The surface that this binder covers is mostly helical, a strip of leucine, isoleucine and valine side chains bordered by charged and polar ones. It belongs to a RinA family phage transcriptional regulator from Eubacteriales, and the design set against it is a 63-residue minibinder. Every structure and every verdict on binding here comes from computation, not experiment.

Target sequence: MDWKREAVNDLKRFQPQKDSLENIKARIQALKAQYGAIKCSMGDSTPVKGGASRIEDRLLDNIVERQRLTYTYRATERLVELVERGLSGLDERELRILELFYIRGAKGNVERLMEELDLEKTRLYELKDDALYKFTVREYGLPDY

Starting binder: DEEARFRRFRRILKILYRVLASRGYSPDTIASALEKMTDFVDDNGDPSLEEAEEQFDKILREL

The predicted pose of the binder on its target:
């Protein structure tokens, strides 16, 4: 496995995955509200042929979708926690480098980093490679030296 | 394999629905019992099938 490439991908996915956790929570709450509405409609109405079966499916589909979303939430949460573990041992400079290279990568960030850190381009890339290596080691099962 | 697991869970819920309906429980009571299964899953993450069946039996006993 190419651990360096995987670590870079993890960093690039970090913020979207954190945003996804909040989205999934909102979707689960919306489904809980819909379930309550279905439940209220059951107490309201005269039985209709075929209606009970349709209501059964609506209730079951709601519950299965909430279970599916909960599973996705837990899986995504573990990926976010993996990245957070990798970042936890880095100093402020190393974190800033990985942030602008990968987490919030944008055009012009290399020049911005050179200016902020008072570094030449070659030295900046050496520090970036070092930071990425430290992150990769911590992320994939070697939490300390 | 995880889709098979969700299909089995749906089947368990369907059985619970129909058992309670055959015993004459109101639709509102049935919906509340199904929701207890959902709350269990939401609160406990991704429970095993065995854990879900134990919760089902517990709900059935409490009615």
């Amino acid at each position: 496995m190419d651990w360096k490439r995987e670590a870079v991908n993890d960093l690039k996915r970090f913020q979207p995955q954190k945003d996804s956790l909040e989205n999934i929570k909102a979707r689960i709450q919306a489904l809980k509200a819909q379930y309550g509405a279905i439940k209220c409609s059951m107490g309201d109405s005269t039985p209709v042929k075929g209606g009970a079966s349709r209501i059964e499916d609506r209730l079951l589909d709601n519950i299965v979708e909430r279970q599916r979303l909960t599973y996705t939430y837990r899986a995504t949460e573990r990926l976010v926690e993996l990245v957070e573990r990798g970042l936890s041992g880095l100093d402020e400079r190393e974190l800033r480098i990985l942030e602008l290279f990968y987490i919030r990568g944008a055009k012009g960030n290399v020049e911005r980093l050179m200016e902020e850190l008072d570094l030449e381009k070659t030295r900046l890339y050496e520090l970036k490679d070092d930071a990425l290596y430290k992150f990769t080691v911590r992320e994939y099962g070697l939490p300390d030296y | 394999d995880e889709e098979a697991r969700f299909r089995r869970f749906r089947r368990i819920l369907k059985i619970l629905y129909r058992v309670l309906a055959s015993r004459g429980y109101s639709p509102d009571t049935i919906a509340s019992a199904l929701e207890k299964m959902t709350d269990f899953v939401d609160d406990n993450g991704d429970p095993s099938l065995e854990e879900a069946e134990e919760q089902f039996d517990k709900i059935l006993r409490e009615l």

In the starting model, the binder's Phe9 and Leu13 on helix 1 and Leu34 and Thr38 on helix 2 cover target Leu59, Leu60 and Ile63. Around them, binder Arg10 forms salt bridges with target Asp57 and Asp61, binder Arg18 with target Glu56, and binder Glu3 with target Arg68. Each round mutates the incumbent, the best binder so far, and is judged against it. Mutations carry forward only when they produce a new incumbent.

In round 1, with Phe9Asp, Arg10Phe and Leu34Ile, the binder is predicted to grip the target far worse. The variant cannot be placed reliably, so its contacts are unknown. It puts a charge where Phe9 lay against target Ile63 and Gln67, removes Arg10's charge, and reshapes the side chain covering target Leu59 and Leu60. Any of these could contribute.

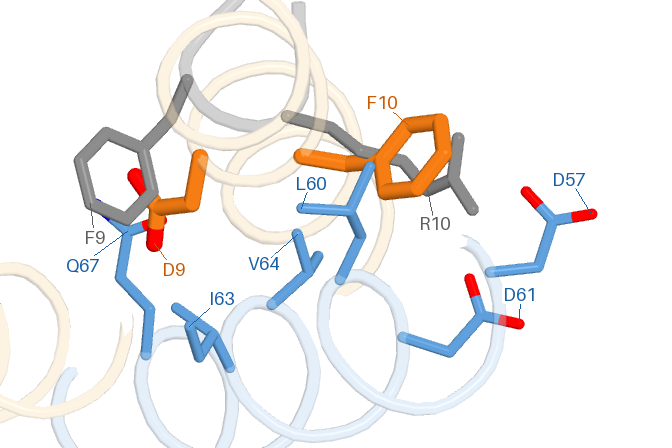
Arg10Phe and Phe9Asp laid onto the earlier pose, with old side chains gray, new ones orange, and target residues, including Asp57, Asp61 and Ile63, blue. Throughout, dashed lines are the polar contacts of just the one model drawn; the discussion ignores those that don't recur across predictions.

Round 2 introduces Asp42Thr, and the result is no real shift in predicted binding. The aspartate, in a binder loop, only grazes target Thr70 and Arg74. Threonine hydrogen-bonds to target Gln67 and, through its backbone, to Arg74. Such bonds may gain little over those the same groups make with water.

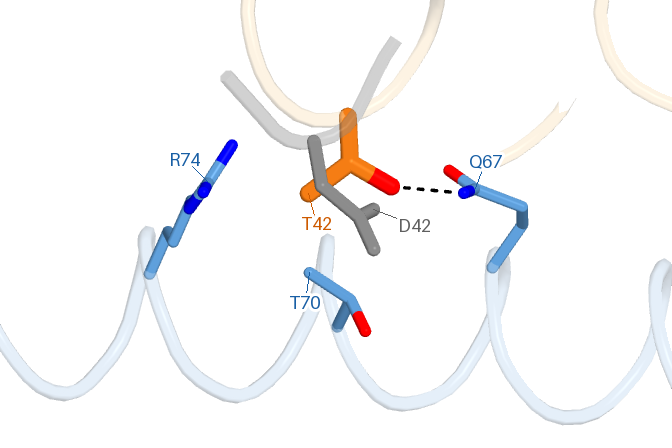
Asp42Thr beside target Gln67, Thr70 and Arg74, with the old binder laid onto the new pose.

Here is what Leu34Phe does in round 3: it keeps computed affinity about level. On helix 2, leucine touches target Leu59 and Leu60, whereas the ring keeps only Leu60. Binder Phe9 also loses target Ile63, while binder Lys14 gains a salt bridge to target Asp57, so gains and losses may cancel.

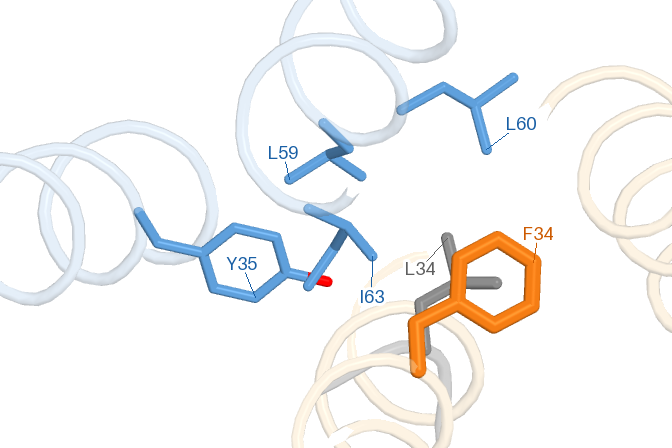
Leu34Phe among target Tyr35, Leu59, Leu60 and Ile63.

The Arg10Leu mutation of round 4 hurts predicted binding badly. Leucine preserves this helix 1 position's packing against target Leu60 and Val64 but cannot pair with Asp57 and Asp61. Arginine appears to do two jobs, laying its hydrocarbon stem on the nonpolar strip and offering its charged tip to the acids, and packing alone seems a poor substitute.

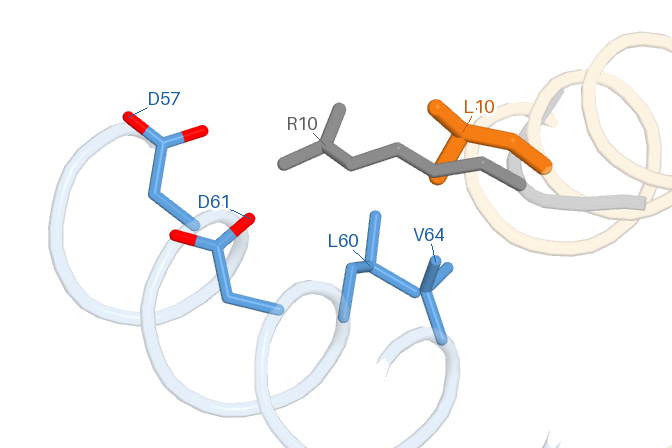
Arg10Leu facing target Asp57, Leu60, Asp61 and Val64.

In round 5, Pro27Gly is expected to leave the binder holding the target more tightly. Proline, at the start of helix 2, rests against target Met42. Glycine instead makes a backbone-to-backbone hydrogen bond with target Ser45. The backbone of binder Gly24 now bonds to target Thr46, and binder Tyr17 reaches target Pro47 and Leu59. Removing the proline ring frees both space and a backbone NH, which plausibly lets the target's loop settle closer. This variant becomes the incumbent.

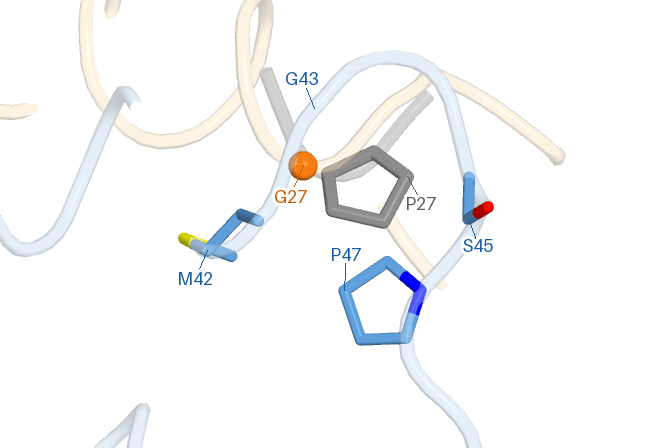
Pro27Gly beside target Met42, Gly43, Ser45 and Pro47.

With Tyr25Leu, in round 6, the modelled grip is about the same. This binder loop position gives up a backbone hydrogen bond to target Thr46 and merely brushes Thr46 and Pro47. Binder Asp28 gains contact with target Gly43 but loses a salt bridge to Lys39. The tyrosine ring appears dispensable.

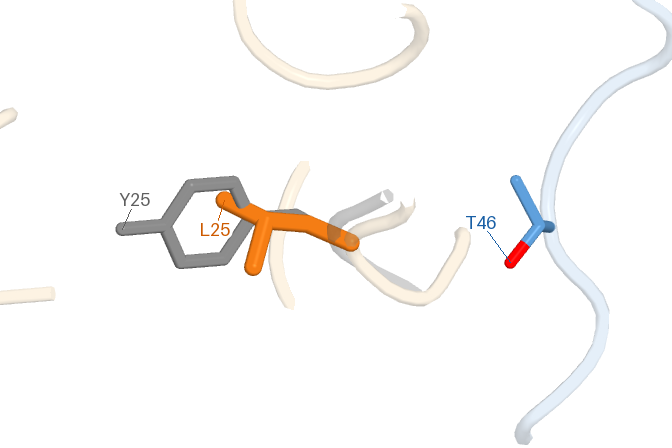
Tyr25Leu next to target Thr46.

Introduce Ala21Leu in round 7, and predicted binding hardly moves. Alanine on helix 1 scarcely reaches target Thr46, while leucine extends to target Pro47 and Lys49. Binder Tyr17 loses its own contact with that proline, however, so one side chain may simply be taking over from another.

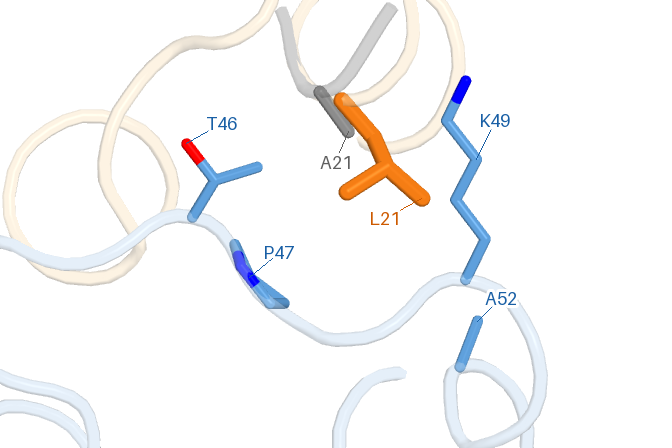
Ala21Leu near target Thr46, Pro47, Lys49 and Ala52.

Round 8 combines Arg5Thr, Ala21Leu and Glu35Ile, which together lower computed affinity sharply. No trustworthy complex emerges. In the incumbent, Arg5 only skims target Tyr71, but Glu35 on helix 2 lies against target Tyr35 and pairs with Arg66. Isoleucine cannot form that salt bridge, and both it and threonine are β-branched, which can strain a helix. Ala21Leu is tolerated alone, so suspicion falls on the other two or on the combination.

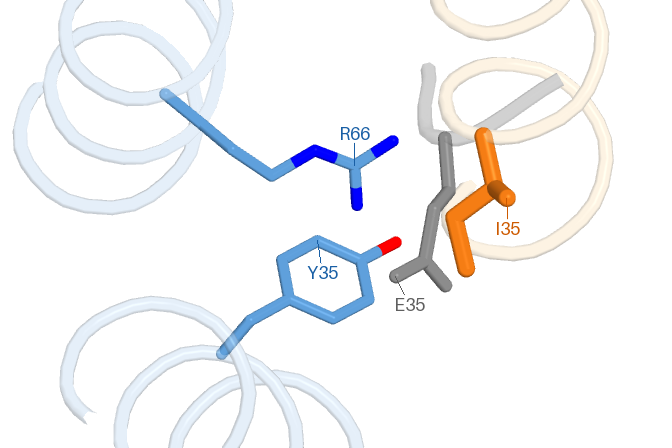
The binder's Glu35Ile with target Tyr35 and Arg66.

The Glu35Gln mutation in round 9 is roughly neutral for predicted binding. Glutamine loses the packing against target Tyr35 and exchanges the salt bridge to Arg66 for a hydrogen bond. A polar partner for that arginine seems sufficient, even without a negative charge.

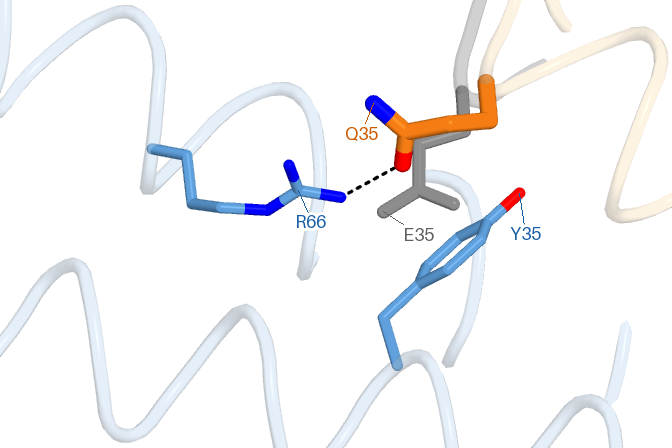
The binder's Glu35Gln with target Tyr35 and Arg66.

In round 10, Tyr17Phe, Ser32Asp and Asp46Arg leave the binder with a tighter predicted hold. Phe17 on helix 1 keeps tyrosine's contacts with target Pro47, Glu56 and Leu59, without a hydroxyl to accommodate. Asp32 on helix 2 turns a hydrogen bond with target Lys39 into a salt bridge, as binder Asp28 gives up its own bridge to that lysine. Arg46, in a loop, lies against target Tyr71, where aspartate had no lasting partner. Each is chemically reasonable, but their contributions cannot be separated. All three join Pro27Gly in the new incumbent.

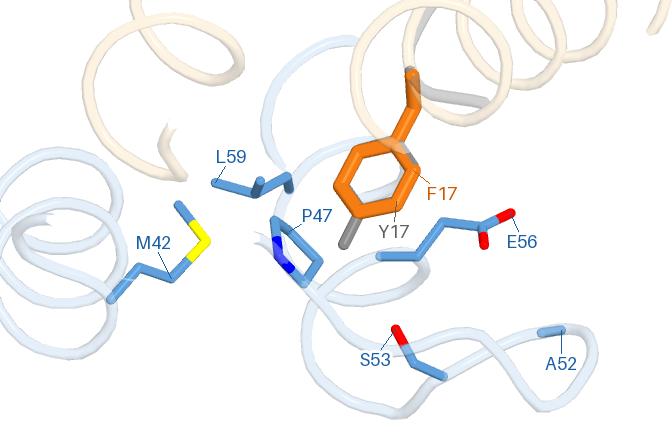
Tyr17Phe among target residues including Pro47, Glu56 and Leu59.

With Arg10Glu, in round 11, the binder is predicted to grip worse. Glutamate still touches target Val64, but it loses Leu60 and the salt bridges to Asp57 and Asp61, and sets its negative charge near Asp61. As with leucine, loss of the positive charge is the likely cause. The contacts do not explain why this decline is milder, though the incumbents differ.

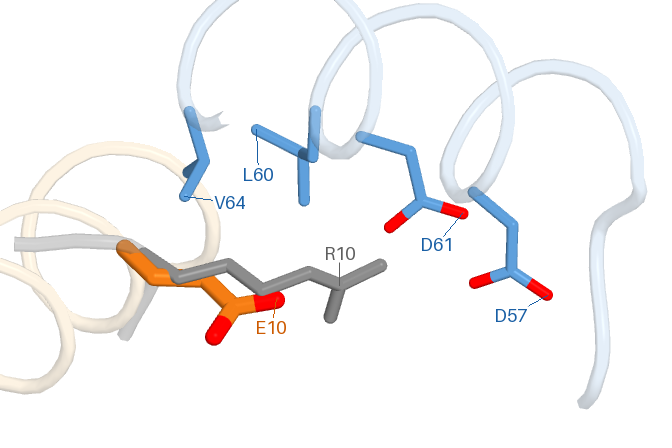
Arg10Glu facing target Asp57, Leu60, Asp61 and Val64.

Round 12 introduces Asp28Thr and yields no appreciable shift in computed binding. Early in helix 2, threonine keeps the contact with target Lys39 and the backbone bond to Gly43, adds a side-chain hydrogen bond to that glycine's backbone, and removes a like charge near target Asp44. This looks favorable, and the contacts leave the lack of benefit unexplained.

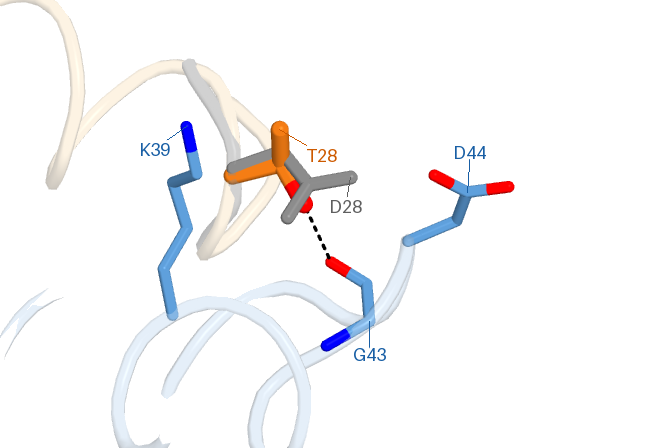
Asp28Thr beside target Lys39, Gly43 and Asp44.

Here is what Phe6Leu, Lys14Arg and Tyr25His do in round 13: they leave predicted affinity much as it was. On helix 1, Leu6 retains target Val64 and Arg68 but loses Gln67, while Arg14 keeps lysine's packing and adds salt bridges to target Glu56 and Asp57. In the binder's loop, His25 lacks the backbone bond to target Thr46. The effects may offset one another, or all may be small.

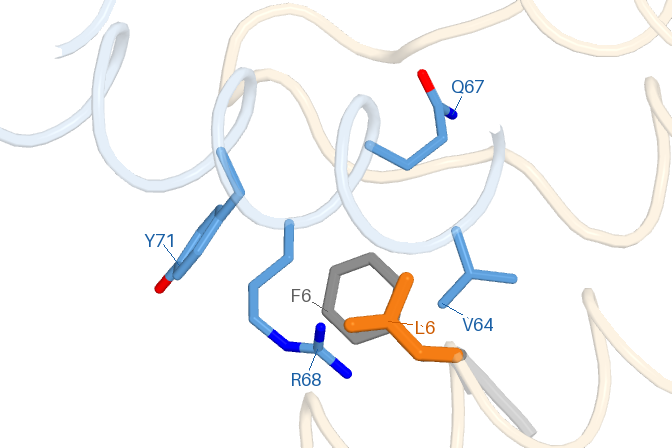
Phe6Leu against target Val64, Gln67, Arg68 and Tyr71.

The Asp42Thr mutation returns in round 14, on the present incumbent, and is about neutral for modelled binding. Aspartate here already has the backbone bond to target Arg74. Threonine adds a hydrogen bond to target Gln67, but binder Phe6, Leu34 and Arg46 lose contact with target Val64, Leu60 and Tyr71, respectively. In neither background does the extra bond bring a net gain.

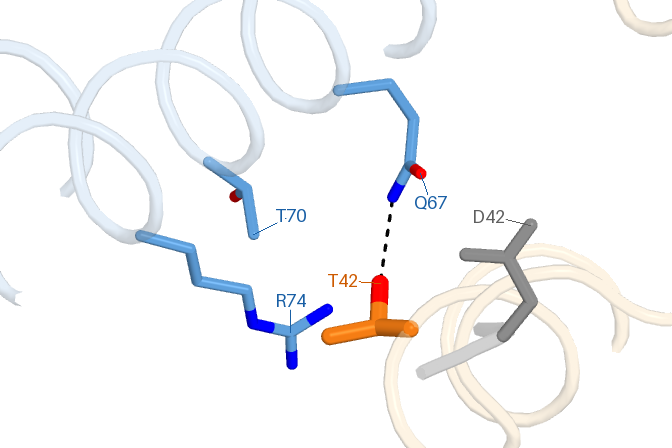
Asp42Thr near target Gln67, Thr70 and Arg74, with the old binder superimposed on the new pose.

In round 15, Arg10Phe, Ala31Trp and Pro47Arg are expected to leave the binder holding far less tightly. Phe10 lies against target Asp57 and Asp61 without balancing their charge. Ala31 on helix 2 sits against target Tyr35 and Lys39, and tryptophan spreads further, onto Met42, Glu56, Leu59 and Leu60. Meanwhile binder Phe17 loses target Leu59, and binder Arg18 its salt bridge to target Glu56. The binder's loop position 47 has little contact before or after. Earlier rounds make the loss of Arg10 a suspect, though crowding by tryptophan may contribute. Touching more of the target need not mean fitting it better.

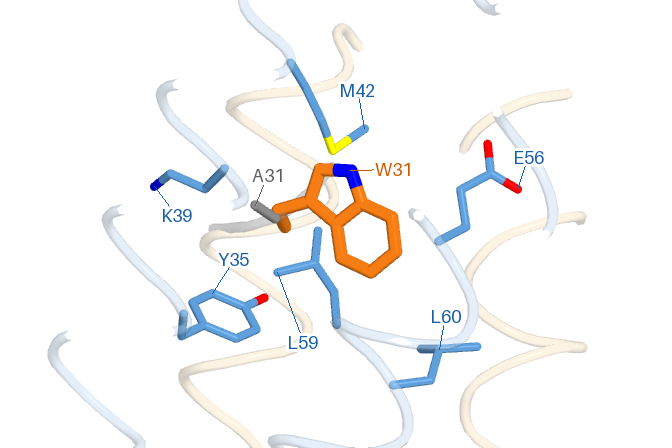
Ala31Trp among target Tyr35, Lys39, Met42, Glu56, Leu59 and Leu60.

With Tyr25His alone, in round 16, the predicted grip is about the same. Histidine this time preserves the hydrogen bond to target Thr46. That bond uses the binder's backbone, which may explain why the side chain seems to matter so little here.

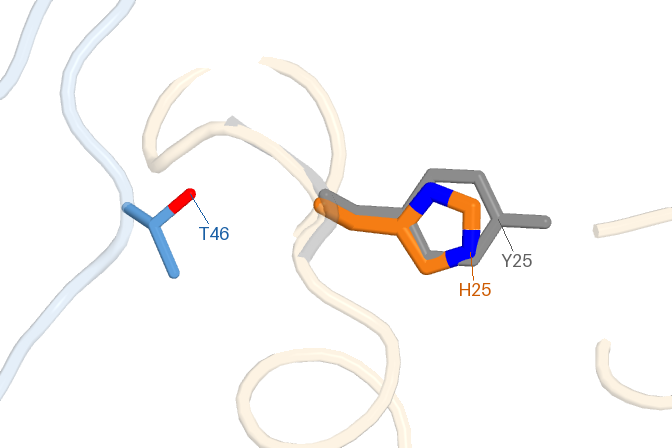
Tyr25His next to target Thr46.

Introduce Phe9Met, Tyr25Lys and Ala31Gln in round 17, and the result is a steep decline in predicted binding. There is no dependable pose from which to read new contacts. Methionine replaces the ring that covered target Ile63 and Gln67, and glutamine needs more room than alanine beside target Tyr35 and Lys39. Binder position 25 has tolerated other residues, so positions 9 and 31 are likelier causes, although lysine is untested alone.

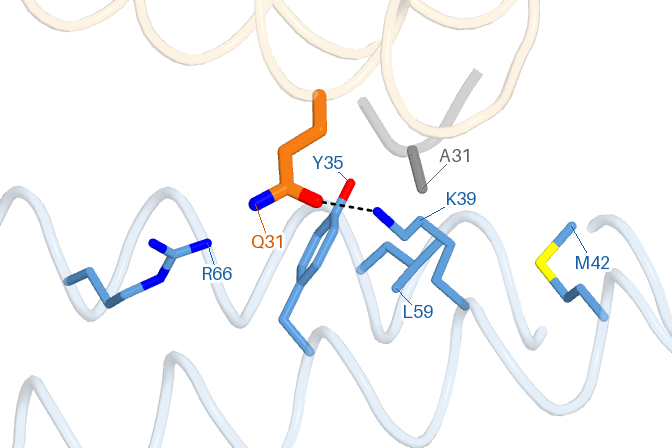
Ala31Gln with target Tyr35, Lys39, Met42, Leu59 and Arg66.

Here is what Ile30Phe does in round 18: it lowers computed affinity greatly. Isoleucine on helix 2 rests against Pro47 in the target's loop, whereas phenylalanine meets target Leu59 instead. Binder Phe17 loses that leucine, and binder Asp28 loses its backbone bond to target Gly43. The larger ring seems to displace a neighbor and unsettle the fit against the loop, which new contacts elsewhere do not repay.

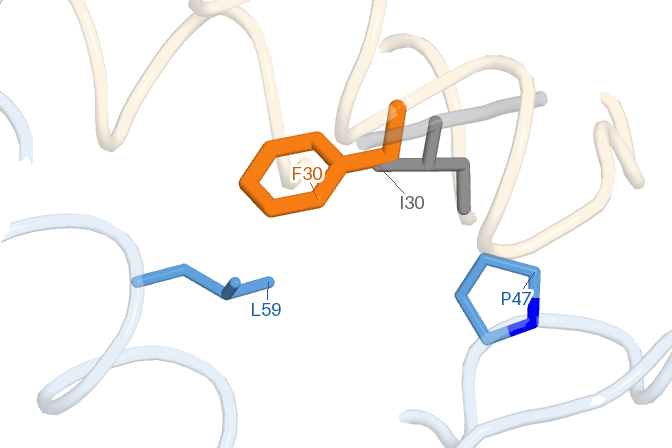
Ile30Phe with target Pro47 and Leu59.

The Glu2Met mutation of round 19 is essentially neutral for predicted binding. Both side chains lean on target Tyr71 from the start of helix 1, suggesting that this peripheral contact needs no particular charge.

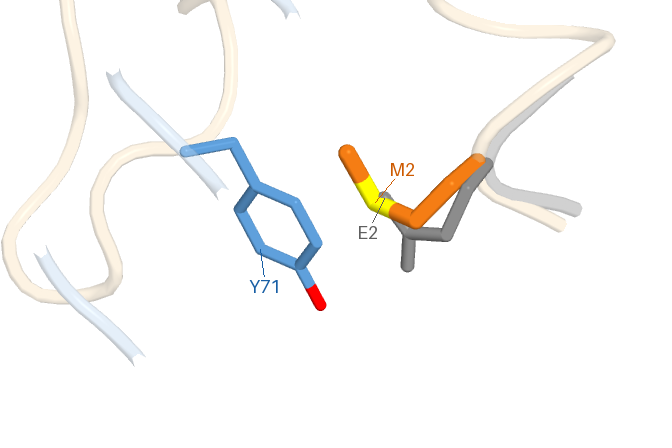
Glu2Met beside target Tyr71.

The best design overall is the incumbent from round 10, which carries Pro27Gly, Tyr17Phe, Ser32Asp and Asp46Arg. It is predicted to bind better than the starting design, and its interface is modelled with confidence.

Final binder: DEEARFRRFRRILKILFRVLASRGYSGDTIADALEKMTDFVDDNGRPSLEEAEEQFDKILREL

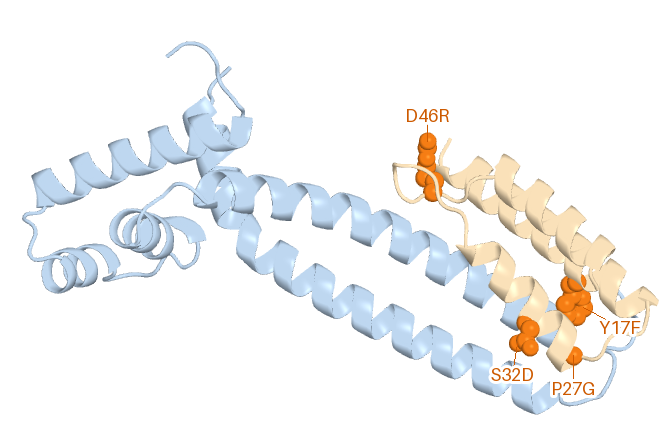
The whole final complex, with the target pale blue, the binder pale orange, and side chains that differ from the start as orange spheres.

The predictions favor a binder that covers the target's nonpolar strip while answering the charges beside it. Hydrophobic side chains at binder positions 6, 9, 13, 17 and 34, together with Thr38, cover target Leu59, Leu60, Ile63 and Val64. The clearest preference is for arginine at binder position 10, where it both packs on the strip and pairs with target Asp57 and Asp61. At the rim, binder Glu3, Arg18, Asp32 and Glu35 meet target Arg68, Glu56, Lys39 and Arg66, respectively, although glutamine serves about as well as that last glutamate.

They also favor a close backbone fit to the target's loop from Gly43 to Pro47, with glycine rather than proline at binder position 27 and isoleucine rather than phenylalanine at 30. Binder positions 2, 21, 25, 28 and 42 accept the substitutions tried singly, without gain. The things to avoid are a nonpolar or acidic residue at position 10 and an aromatic ring at 30. Replacing Phe9 or enlarging Ala31 also looks risky, though that evidence comes only from combined mutations.